# Fitting a helical minibinder to a PIN domain surface

A protein surface that mixes hydrocarbon with acids and amides poses an awkward chemical problem. A binder gains by covering the nonpolar side chains, but each polar group it strips of water needs a new partner. The target here, a PIN domain-containing protein, offers such a surface, built mostly from helices and adjoining loops. The binder is a helical miniprotein of 72 residues.

Target sequence: MTTYIFDACALIIFLQQEEGFEKAVEILQNPNNIVLMHAVTVGEVYYDALKKSEKYAELVLSNMEELPIIVRWDIDKQLLEIIGKYKVKFKMSYADSYVLAMAEINNAMVVSTDHHEFDAVEKNTELQFFWLR

Starting binder sequence: MEKLKPDLKDFTKEDVRAIYEEYKSANSDDPSESIFELMSFIRKALKKSGKDVSNRDAIRKLIRILFSFLKE

Predicted complex (target, then binder):
Amino acid sequence: MTTYIFDACALIIFLQQEEGFEKAVEILQNPNNIVLMHAVTVGEVYYDALKKSEKYAELVLSNMEELPIIVRWDIDKQLLEIIGKYKVKFKMSYADSYVLAMAEINNAMVVSTDHHEFDAVEKNTELQFFWLR
Amino acid sequence: MEKLKPDLKDFTKEDVRAIYEEYKSANSDDPSESIFELMSFIRKALKKSGKDVSNRDAIRKLIRILFSFLKE
Repeated sequence: MTTYIFDACALIIFLQQEEGFEKAVEILQNPNNIVLMHAVTVGEVYYDALKKSEKYAELVLSNMEELPIIVRWDIDKQLLEIIGKYKVKFKMSYADSYVLAMAEINNAMVVSTDHHEFDAVEKNTELQFFWLR
Repeated sequence: MEKLKPDLKDFTKEDVRAIYEEYKSANSDDPSESIFELMSFIRKALKKSGKDVSNRDAIRKLIRILFSFLKE
């Protein structure tokens, strides 16, 4: 039983069938896997979709429940503290800090392609990563 | 009273293929094609025919089947 946190790029790869799609499908189709995303990360996917059209962005947001992904909408004090830790230590975007905080709290692997942001995290923390490419 | 099996039936790969081919026929070369649009269309059609599409295992099965078609 493995818990995964999808980065925004991971969900986009699945939705658009980009390079890495097969690995994303392998994670999503396995009933022994738990896949989580924070709503802030879904918001990044929504924002990216808005660049294409309002219609596509609405489709993304209204159909998240059609995916085997559990979306967490809550922010508590613990989450804020861990987010802040990653934000400051690695000087990364606030949204990426949610991904790392979610992974820490849930003892989960981060699913991503963003080596530029996350390679230093992988080397300098105990967080684990599943790279789609 | 029908909590567990209120006439909802499992769908098969052939159920999905029939619907997938219908979708492709009706939406050939649609530039806005995404996995959401395809999955939403198929789940609606399956539900209409009395199939169970509401739980996570059914969604995972659908993803597995669709992936096999996309690899063809």

All structures and binding effects described here come from computer prediction, and none from laboratory measurement. Each variant is made from the running best and compared with it, and every replacement is in the binder. The first running best is the starting design, which the prediction cannot place reliably on the target, so its residues have no assignable contacts.

## 1. E37D/R60H/L70I

Glu37 in helix 2 is shortened, while in helix 3 Arg60 becomes histidine and Leu70 its β-branched isomer. Predicted binding is essentially unchanged, and the starting design is kept. The binder still has no defined position.

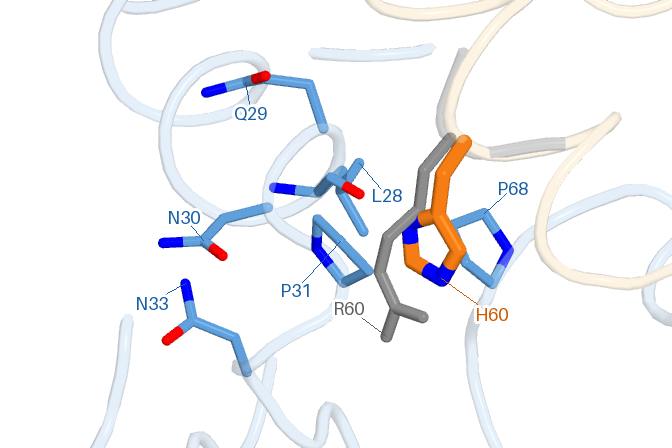
R60H near target Leu28, Gln29, Asn30, Pro31, Asn33 and Pro68, with the old side chain gray, the new one orange and target residues blue. In every panel, a dashed line is a polar contact in that particular model; only those that persist from model to model count as bonds in the text.

## 2. I63V/R64E

In helix 3, Ile63 loses a carbon and the charge of Arg64 is reversed. The modelled interaction gets weaker. Less nonpolar bulk could be responsible, as could another acid facing an acidic site, but no reliable complex is available to decide.

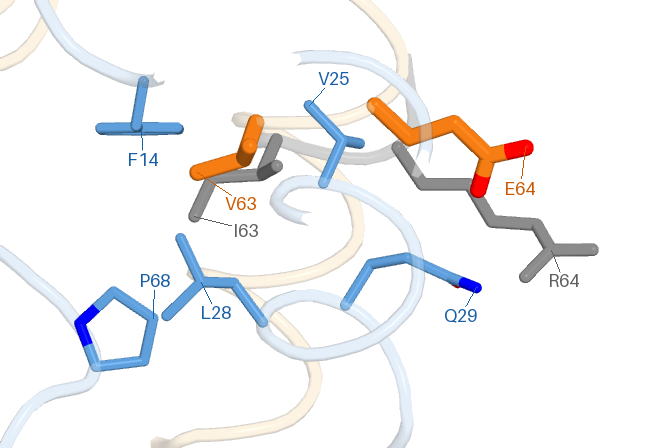
I63V and R64E with target Phe14, Val25, Leu28, Gln29 and Pro68.

## 3. F36H/R43L

Helix 2 receives a more polar ring in place of Phe36 and a hydrocarbon in place of Arg43. Predicted binding stays about level, so neither is adopted. The docking remains uncertain.

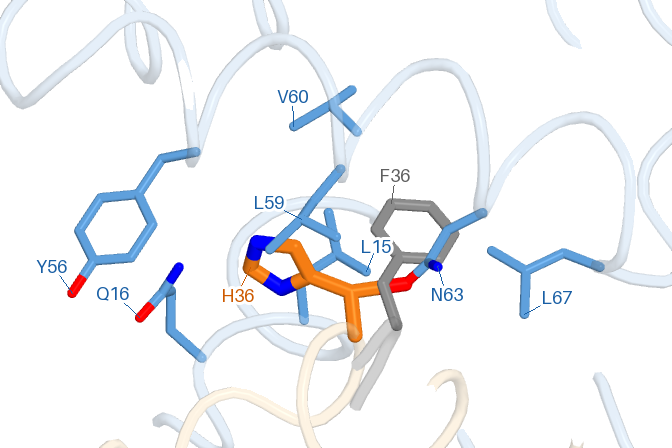
F36H with target Leu15, Gln16, Tyr56, Leu59, Val60, Asn63 and Leu67.

## 4. S34E/R64Q/F67L

Loop residue Ser34 becomes acidic, and helix 3 gives up the charge of Arg64 and the ring of Phe67. This reduces predicted binding. With the binder still unplaced, the cause cannot be traced.

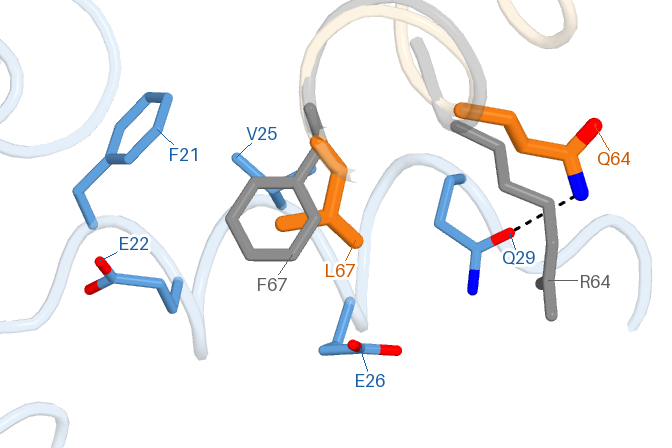
F67L and R64Q with target Phe21, Glu22, Val25, Glu26 and Gln29.

## 5. E37D/R43M/F67Y

Glu37 is shortened again, Arg43 becomes a flexible, nonpolar methionine, and Phe67 gains a hydroxyl. The modelled interaction is much as before, and the starting design stays. No dependable contacts emerge.

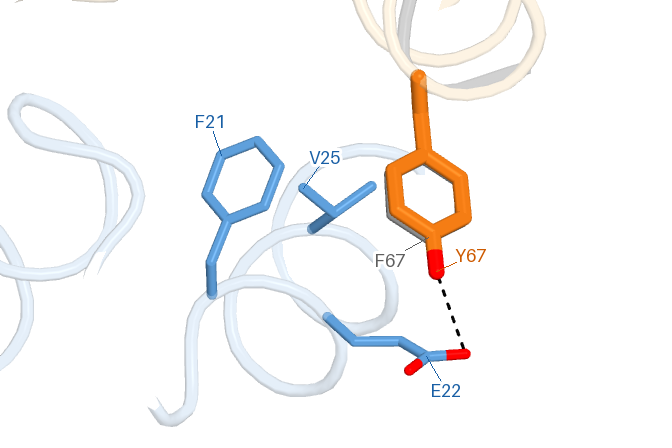
F67Y with target Phe21, Glu22 and Val25.

## 6. I35Q/R56L

Ile35 in helix 2 turns polar, while Arg56 in helix 3 turns nonpolar. Predicted binding is reduced. The loss of a hydrophobic side chain at 35 may contribute, though the structure is too uncertain to show it.

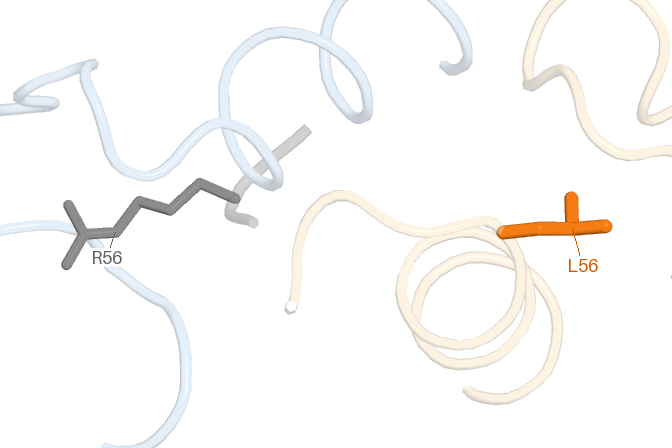
R56L, with the old binder laid onto the new pose and no target residue close enough to draw.

## 7. D57E/F67Y

Both replacements lie in helix 3, lengthening Asp57 and adding a hydroxyl to Phe67. Predicted binding is about unchanged, and the variant is set aside.

The binder does, however, take up a definite position. Glu57 grazes target Pro31, and Tyr67 lies against target Phe21, Glu22 and Val25, with a hydrogen bond to Glu22. That suggests a plausible home for an aromatic ring, although it brings no clear gain here.

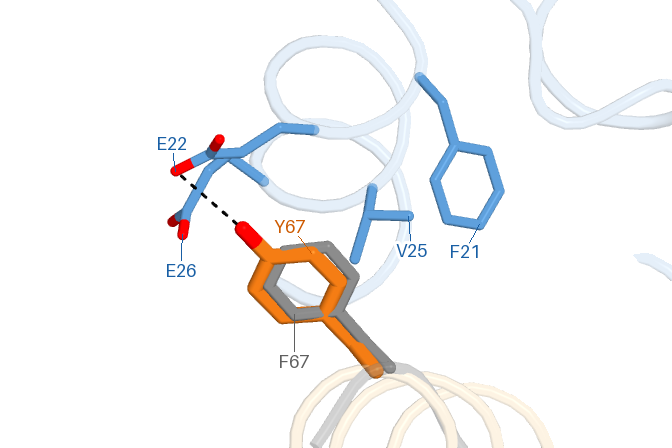
F67Y with target Phe21, Glu22, Val25 and Glu26.

## 8. F36H/M39R

Two nonpolar residues of helix 2, Phe36 and Met39, become histidine and arginine. The modelled interaction weakens, and the placement is unreliable. Histidine was tolerated in variant 3, which casts some suspicion on Arg39, although the accompanying replacement differs.

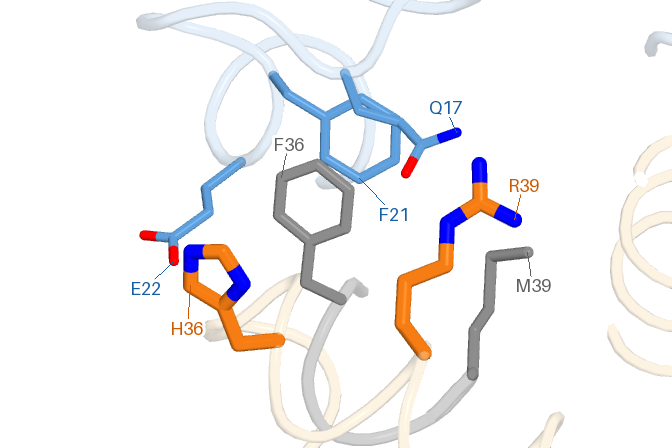
F36H and M39R with target Gln17, Phe21 and Glu22, the old binder laid onto the new pose.

## 9. F36Y/I63Q

Phe36 gains a hydroxyl, and Ile63 is exchanged for an amide. Predicted binding falls, with no trustworthy contacts to inspect. Together with variant 2, this suggests that position 63 prefers a full-sized hydrocarbon, though neither variant changes it alone.

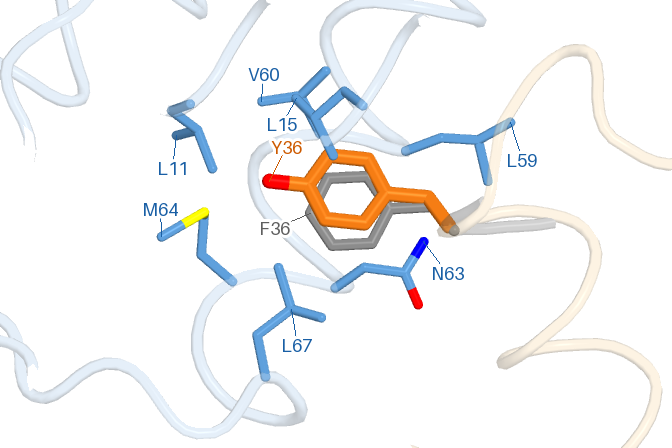
F36Y with target Leu11, Leu15, Leu59, Val60, Asn63, Met64 and Leu67.

## 10. E14D/A58G/I59K/R64L

Glu14 in helix 1 is shortened. In helix 3, Ala58 loses its methyl, Ile59 becomes basic and Arg64 becomes nonpolar. The net effect on predicted binding is negligible, and none is kept. The position remains unresolved, and opposing effects could be cancelling.

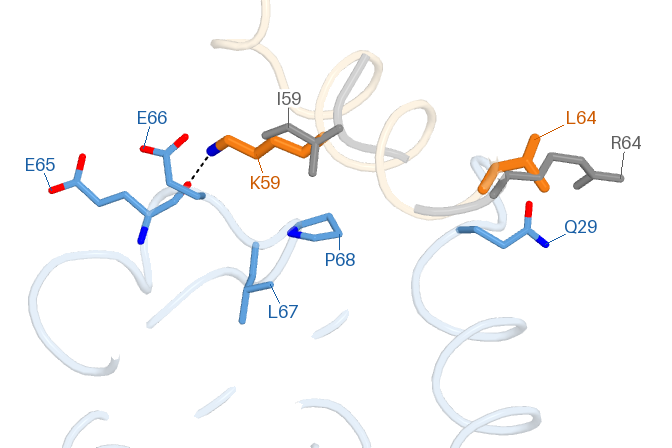
I59K and R64L with target Gln29, Glu65, Glu66, Leu67 and Pro68.

## 11. F36Y/R60L/R64Q/F67R

Phe36 becomes tyrosine, while helix 3 loses Arg60 and Arg64 and acquires an arginine in place of Phe67. The modelled interaction gets weaker. An unsettled complex leaves no way to divide the blame.

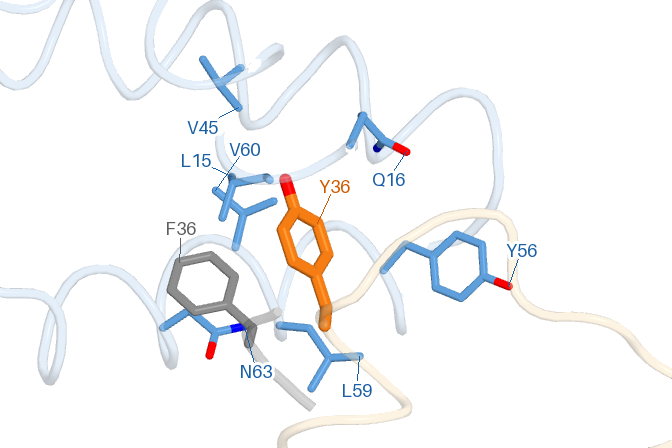
F36Y with target Leu15, Gln16, Val45, Tyr56, Leu59, Val60 and Asn63.

## 12. E37F/R60D

An aromatic ring replaces Glu37, and a short acid replaces Arg60. Predicted binding is reduced. The binder again fails to settle, so no particular contact accounts for the drop.

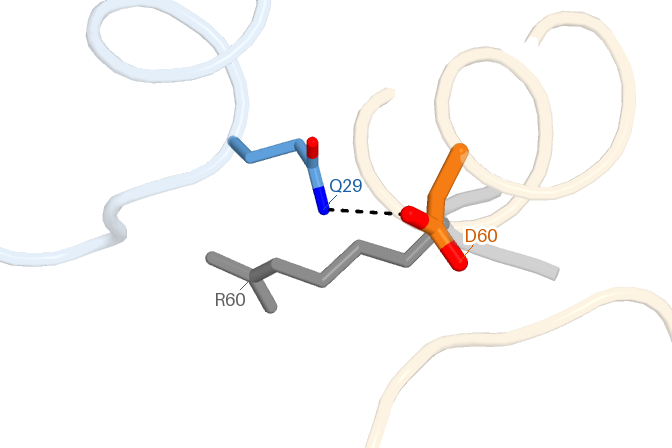
R60D with target Gln29, the old binder laid onto the new pose.

## 13. R43Y/R60V/F67D

Arg43 becomes aromatic, Arg60 small and nonpolar, and Phe67 acidic. The result is a weaker modelled interaction with no dependable geometry. Leucine, arginine and aspartate at 67 have now all accompanied losses, whereas tyrosine is tolerated, which suggests that the ring matters.

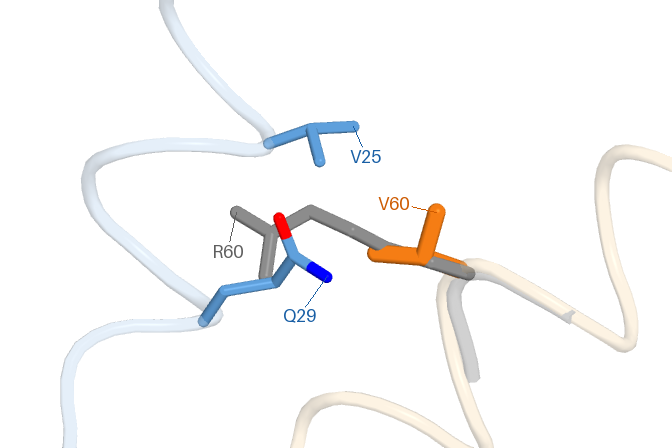
R60V with target Val25 and Gln29, the old binder laid onto the new pose.

## 14. E37D/R64H

Glu37 is shortened to aspartate, and Arg64 becomes histidine. Predicted binding hardly moves and the docking stays ambiguous. The starting design remains the running best.

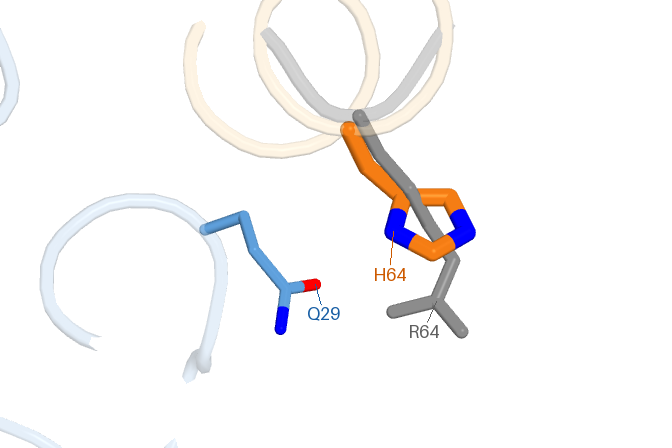
R64H with target Gln29.

## 15. I35F/R43N

In helix 2, Ile35 becomes aromatic and Arg43 becomes a short, neutral amide. Predicted binding is improved, and this variant becomes the running best.

The complex is now well defined. Phe35 nestles against target Phe14, Gln17 and Phe21, and its backbone hydrogen-bonds to that of target Leu15. Asn43 forms a hydrogen bond with target Glu66. A ring meeting two other rings is an attractive explanation, since it can bury a broad nonpolar area, and it fits the loss seen with glutamine at 35. Asn43 arrives with it, however, and may share the credit.

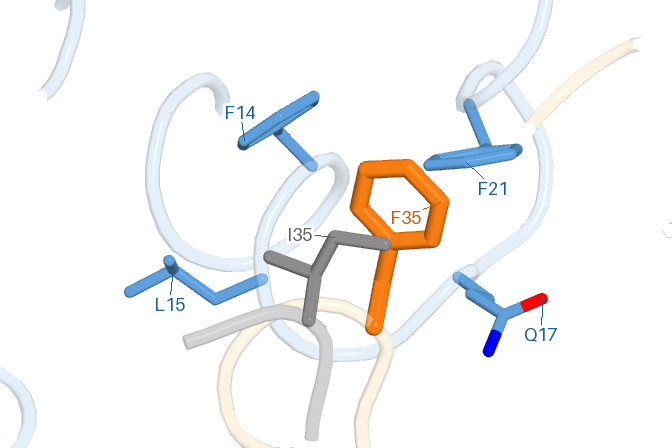
I35F with target Phe14, Leu15, Gln17 and Phe21.

## 16. S40D/R56D

Ser40 in helix 2 lightly touches target Leu59 and Asn63. Arg56 in helix 3 rests on target Pro68 and hydrogen-bonds to the backbone of target Ile69. Both become aspartate. The modelled interaction gets much weaker, and the variant is discarded.

The defined binding position is lost. Aspartate cannot reproduce the reach or hydrogen-bond donation of arginine, and the pair adds negative charge near target Glu65 and Glu66. Either could plausibly unsettle this particular design.

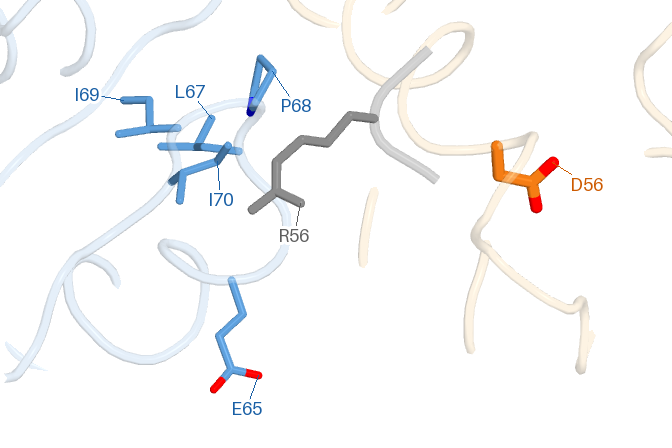
R56D with target Glu65, Leu67, Pro68, Ile69 and Ile70, the variant laid onto the earlier design's pose.

## 17. I59K/F67Y

In helix 3, Ile59 lies against target Glu66 and Pro68, while Phe67 covers target Phe21, Glu22 and Val25. They become lysine and tyrosine. Predicted binding is greatly improved, and both are carried forward.

Lys59 keeps the old contacts, reaches target Leu67 and hydrogen-bonds to the backbone of target Glu65. Lysine probably suits this spot because its methylenes can pack while its amine meets a carbonyl in acidic surroundings. Tyr67 covers the same residues as the phenylalanine. Elsewhere, binder Arg64 gains a hydrogen bond to target Gln29. At target Glu66, binder Asn43 exchanges its hydrogen bond for packing, and binder Lys47 loses a salt bridge.

The new contacts point toward Lys59, but it is not tested alone. Both replacements appeared earlier without benefit, so they may need each other or the foothold established in variant 15.

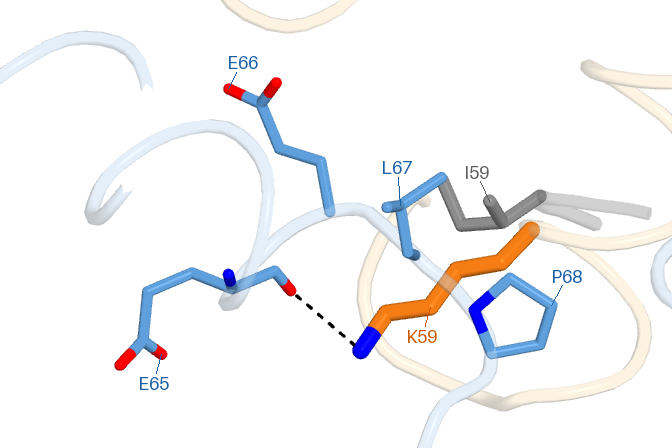
I59K with target Glu65, Glu66, Leu67 and Pro68.

## 18. L4P/M39F/S40D/R56D

Loop residue Leu4, which has no lasting target contact, becomes proline. Met39, which skims target Asn63, Glu66 and Leu67, becomes phenylalanine. Aspartates replace Ser40, in light contact with target Leu59, Ser62 and Glu66, and Arg56, which leans on target Pro68 and Ile70. The modelled interaction gets stronger, and all four enter the running best.

Phe39 presses on the residues that methionine only skimmed, probably filling the space better. Asp40 lies against target Leu59 and hydrogen-bonds to target Ser62. Asp56 just brushes target Pro68, and Pro4 makes no steady contact. Binder Lys47 recovers its salt bridge to target Glu66, while binder Lys59 loses touch with target Leu67.

These same aspartates brought a large predicted loss in variant 16. Perhaps Lys59 now offsets their charge, or the extra packing makes Arg56 dispensable. Their effect evidently depends on the rest of the design.

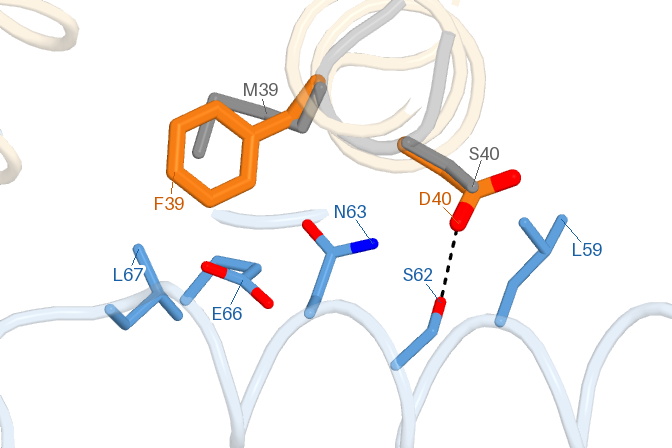
M39F and S40D with target Leu59, Ser62, Asn63, Glu66 and Leu67.

## 19. I19A/F36A/L70I

Ile19 in helix 1, with no persistent target contact, becomes alanine. So does Phe36, which touches target Leu15, Tyr56, Leu59, Val60 and Asn63 and makes hydrogen bonds from its backbone to the Leu15 backbone and to Asn63. Leu70, resting on target Phe21, becomes isoleucine. Predicted binding is improved, and the variant is adopted.

Ala36 keeps both hydrogen bonds but packs only against target Leu15. Ile70 grazes target Gln17 and Phe21, and Ala19 still makes no steady contact. The thinner packing does not explain the gain. A smaller residue at 36 might let helix 2 seat more comfortably, consistent with neither histidine nor tyrosine there accompanying a gain, but the other replacements could also contribute.

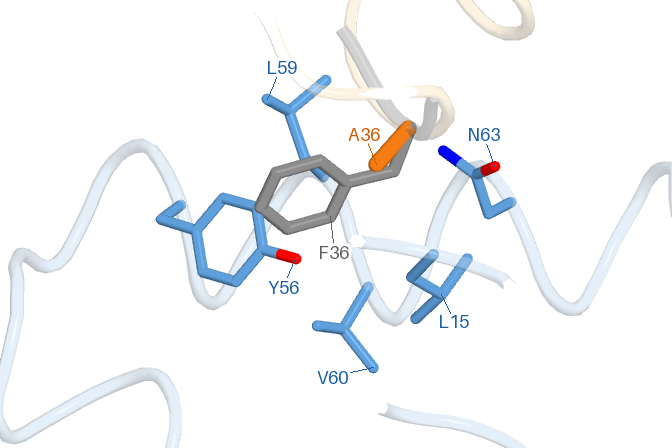
F36A with target Leu15, Tyr56, Leu59, Val60 and Asn63.

## The final design

Variant 19 is the best overall, with a well-defined interface and far stronger predicted binding than the start. It carries L4P/I19A/I35F/F36A/M39F/S40D/R43N/R56D/I59K/F67Y/L70I.

Final binder sequence: MEKPKPDLKDFTKEDVRAAYEEYKSANSDDPSESFAELFDFINKALKKSGKDVSNDDAKRKLIRILYSFIKE

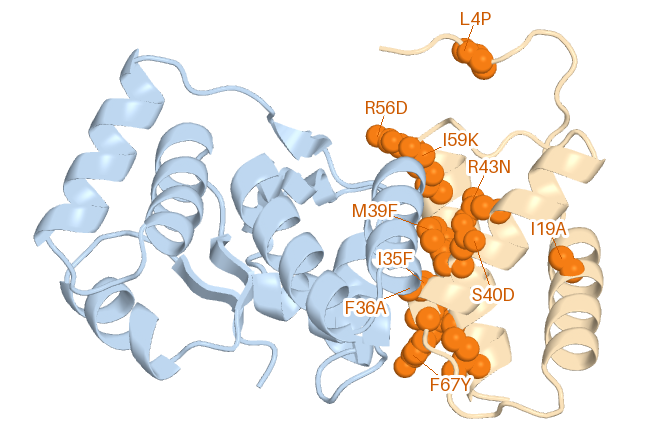
The whole final complex, with the target pale blue, the binder pale orange and side chains that differ from the start shown as orange spheres.

## What this target wants from a binder

The predictions favor nonpolar packing from helices 2 and 3. Aromatic rings suit binder position 35, against target Phe14, Leu15, Gln17 and Phe21; position 39, against target Glu66 and Leu67; and position 67, against target Phe21, Glu22 and Val25. Isoleucine at 63 covers target Phe14 and Pro68. Alanine suffices at 36, where the backbone supplies the hydrogen bonds.

Around this core, the models favor long basic side chains. Binder Lys47 pairs with target Glu66, and Lys59 bonds to the target Glu65 backbone. Binder Arg60 reaches the backbones of target Asn30 and Asn33, and Arg64 engages target Gln29. Shorter polar residues fit along helix 2, with Asp40 at target Ser62 and Asn43 against target Glu66.

The predictions argue against glutamine at 35, arginine at 39, a smaller or polar residue at 63, an aliphatic or acidic residue at 60, and loss of the ring at 67. These cautions are tentative, because they come from combined replacements in poorly placed binders. Acids at 40 and 56 are favored only alongside the other changes present in variant 18.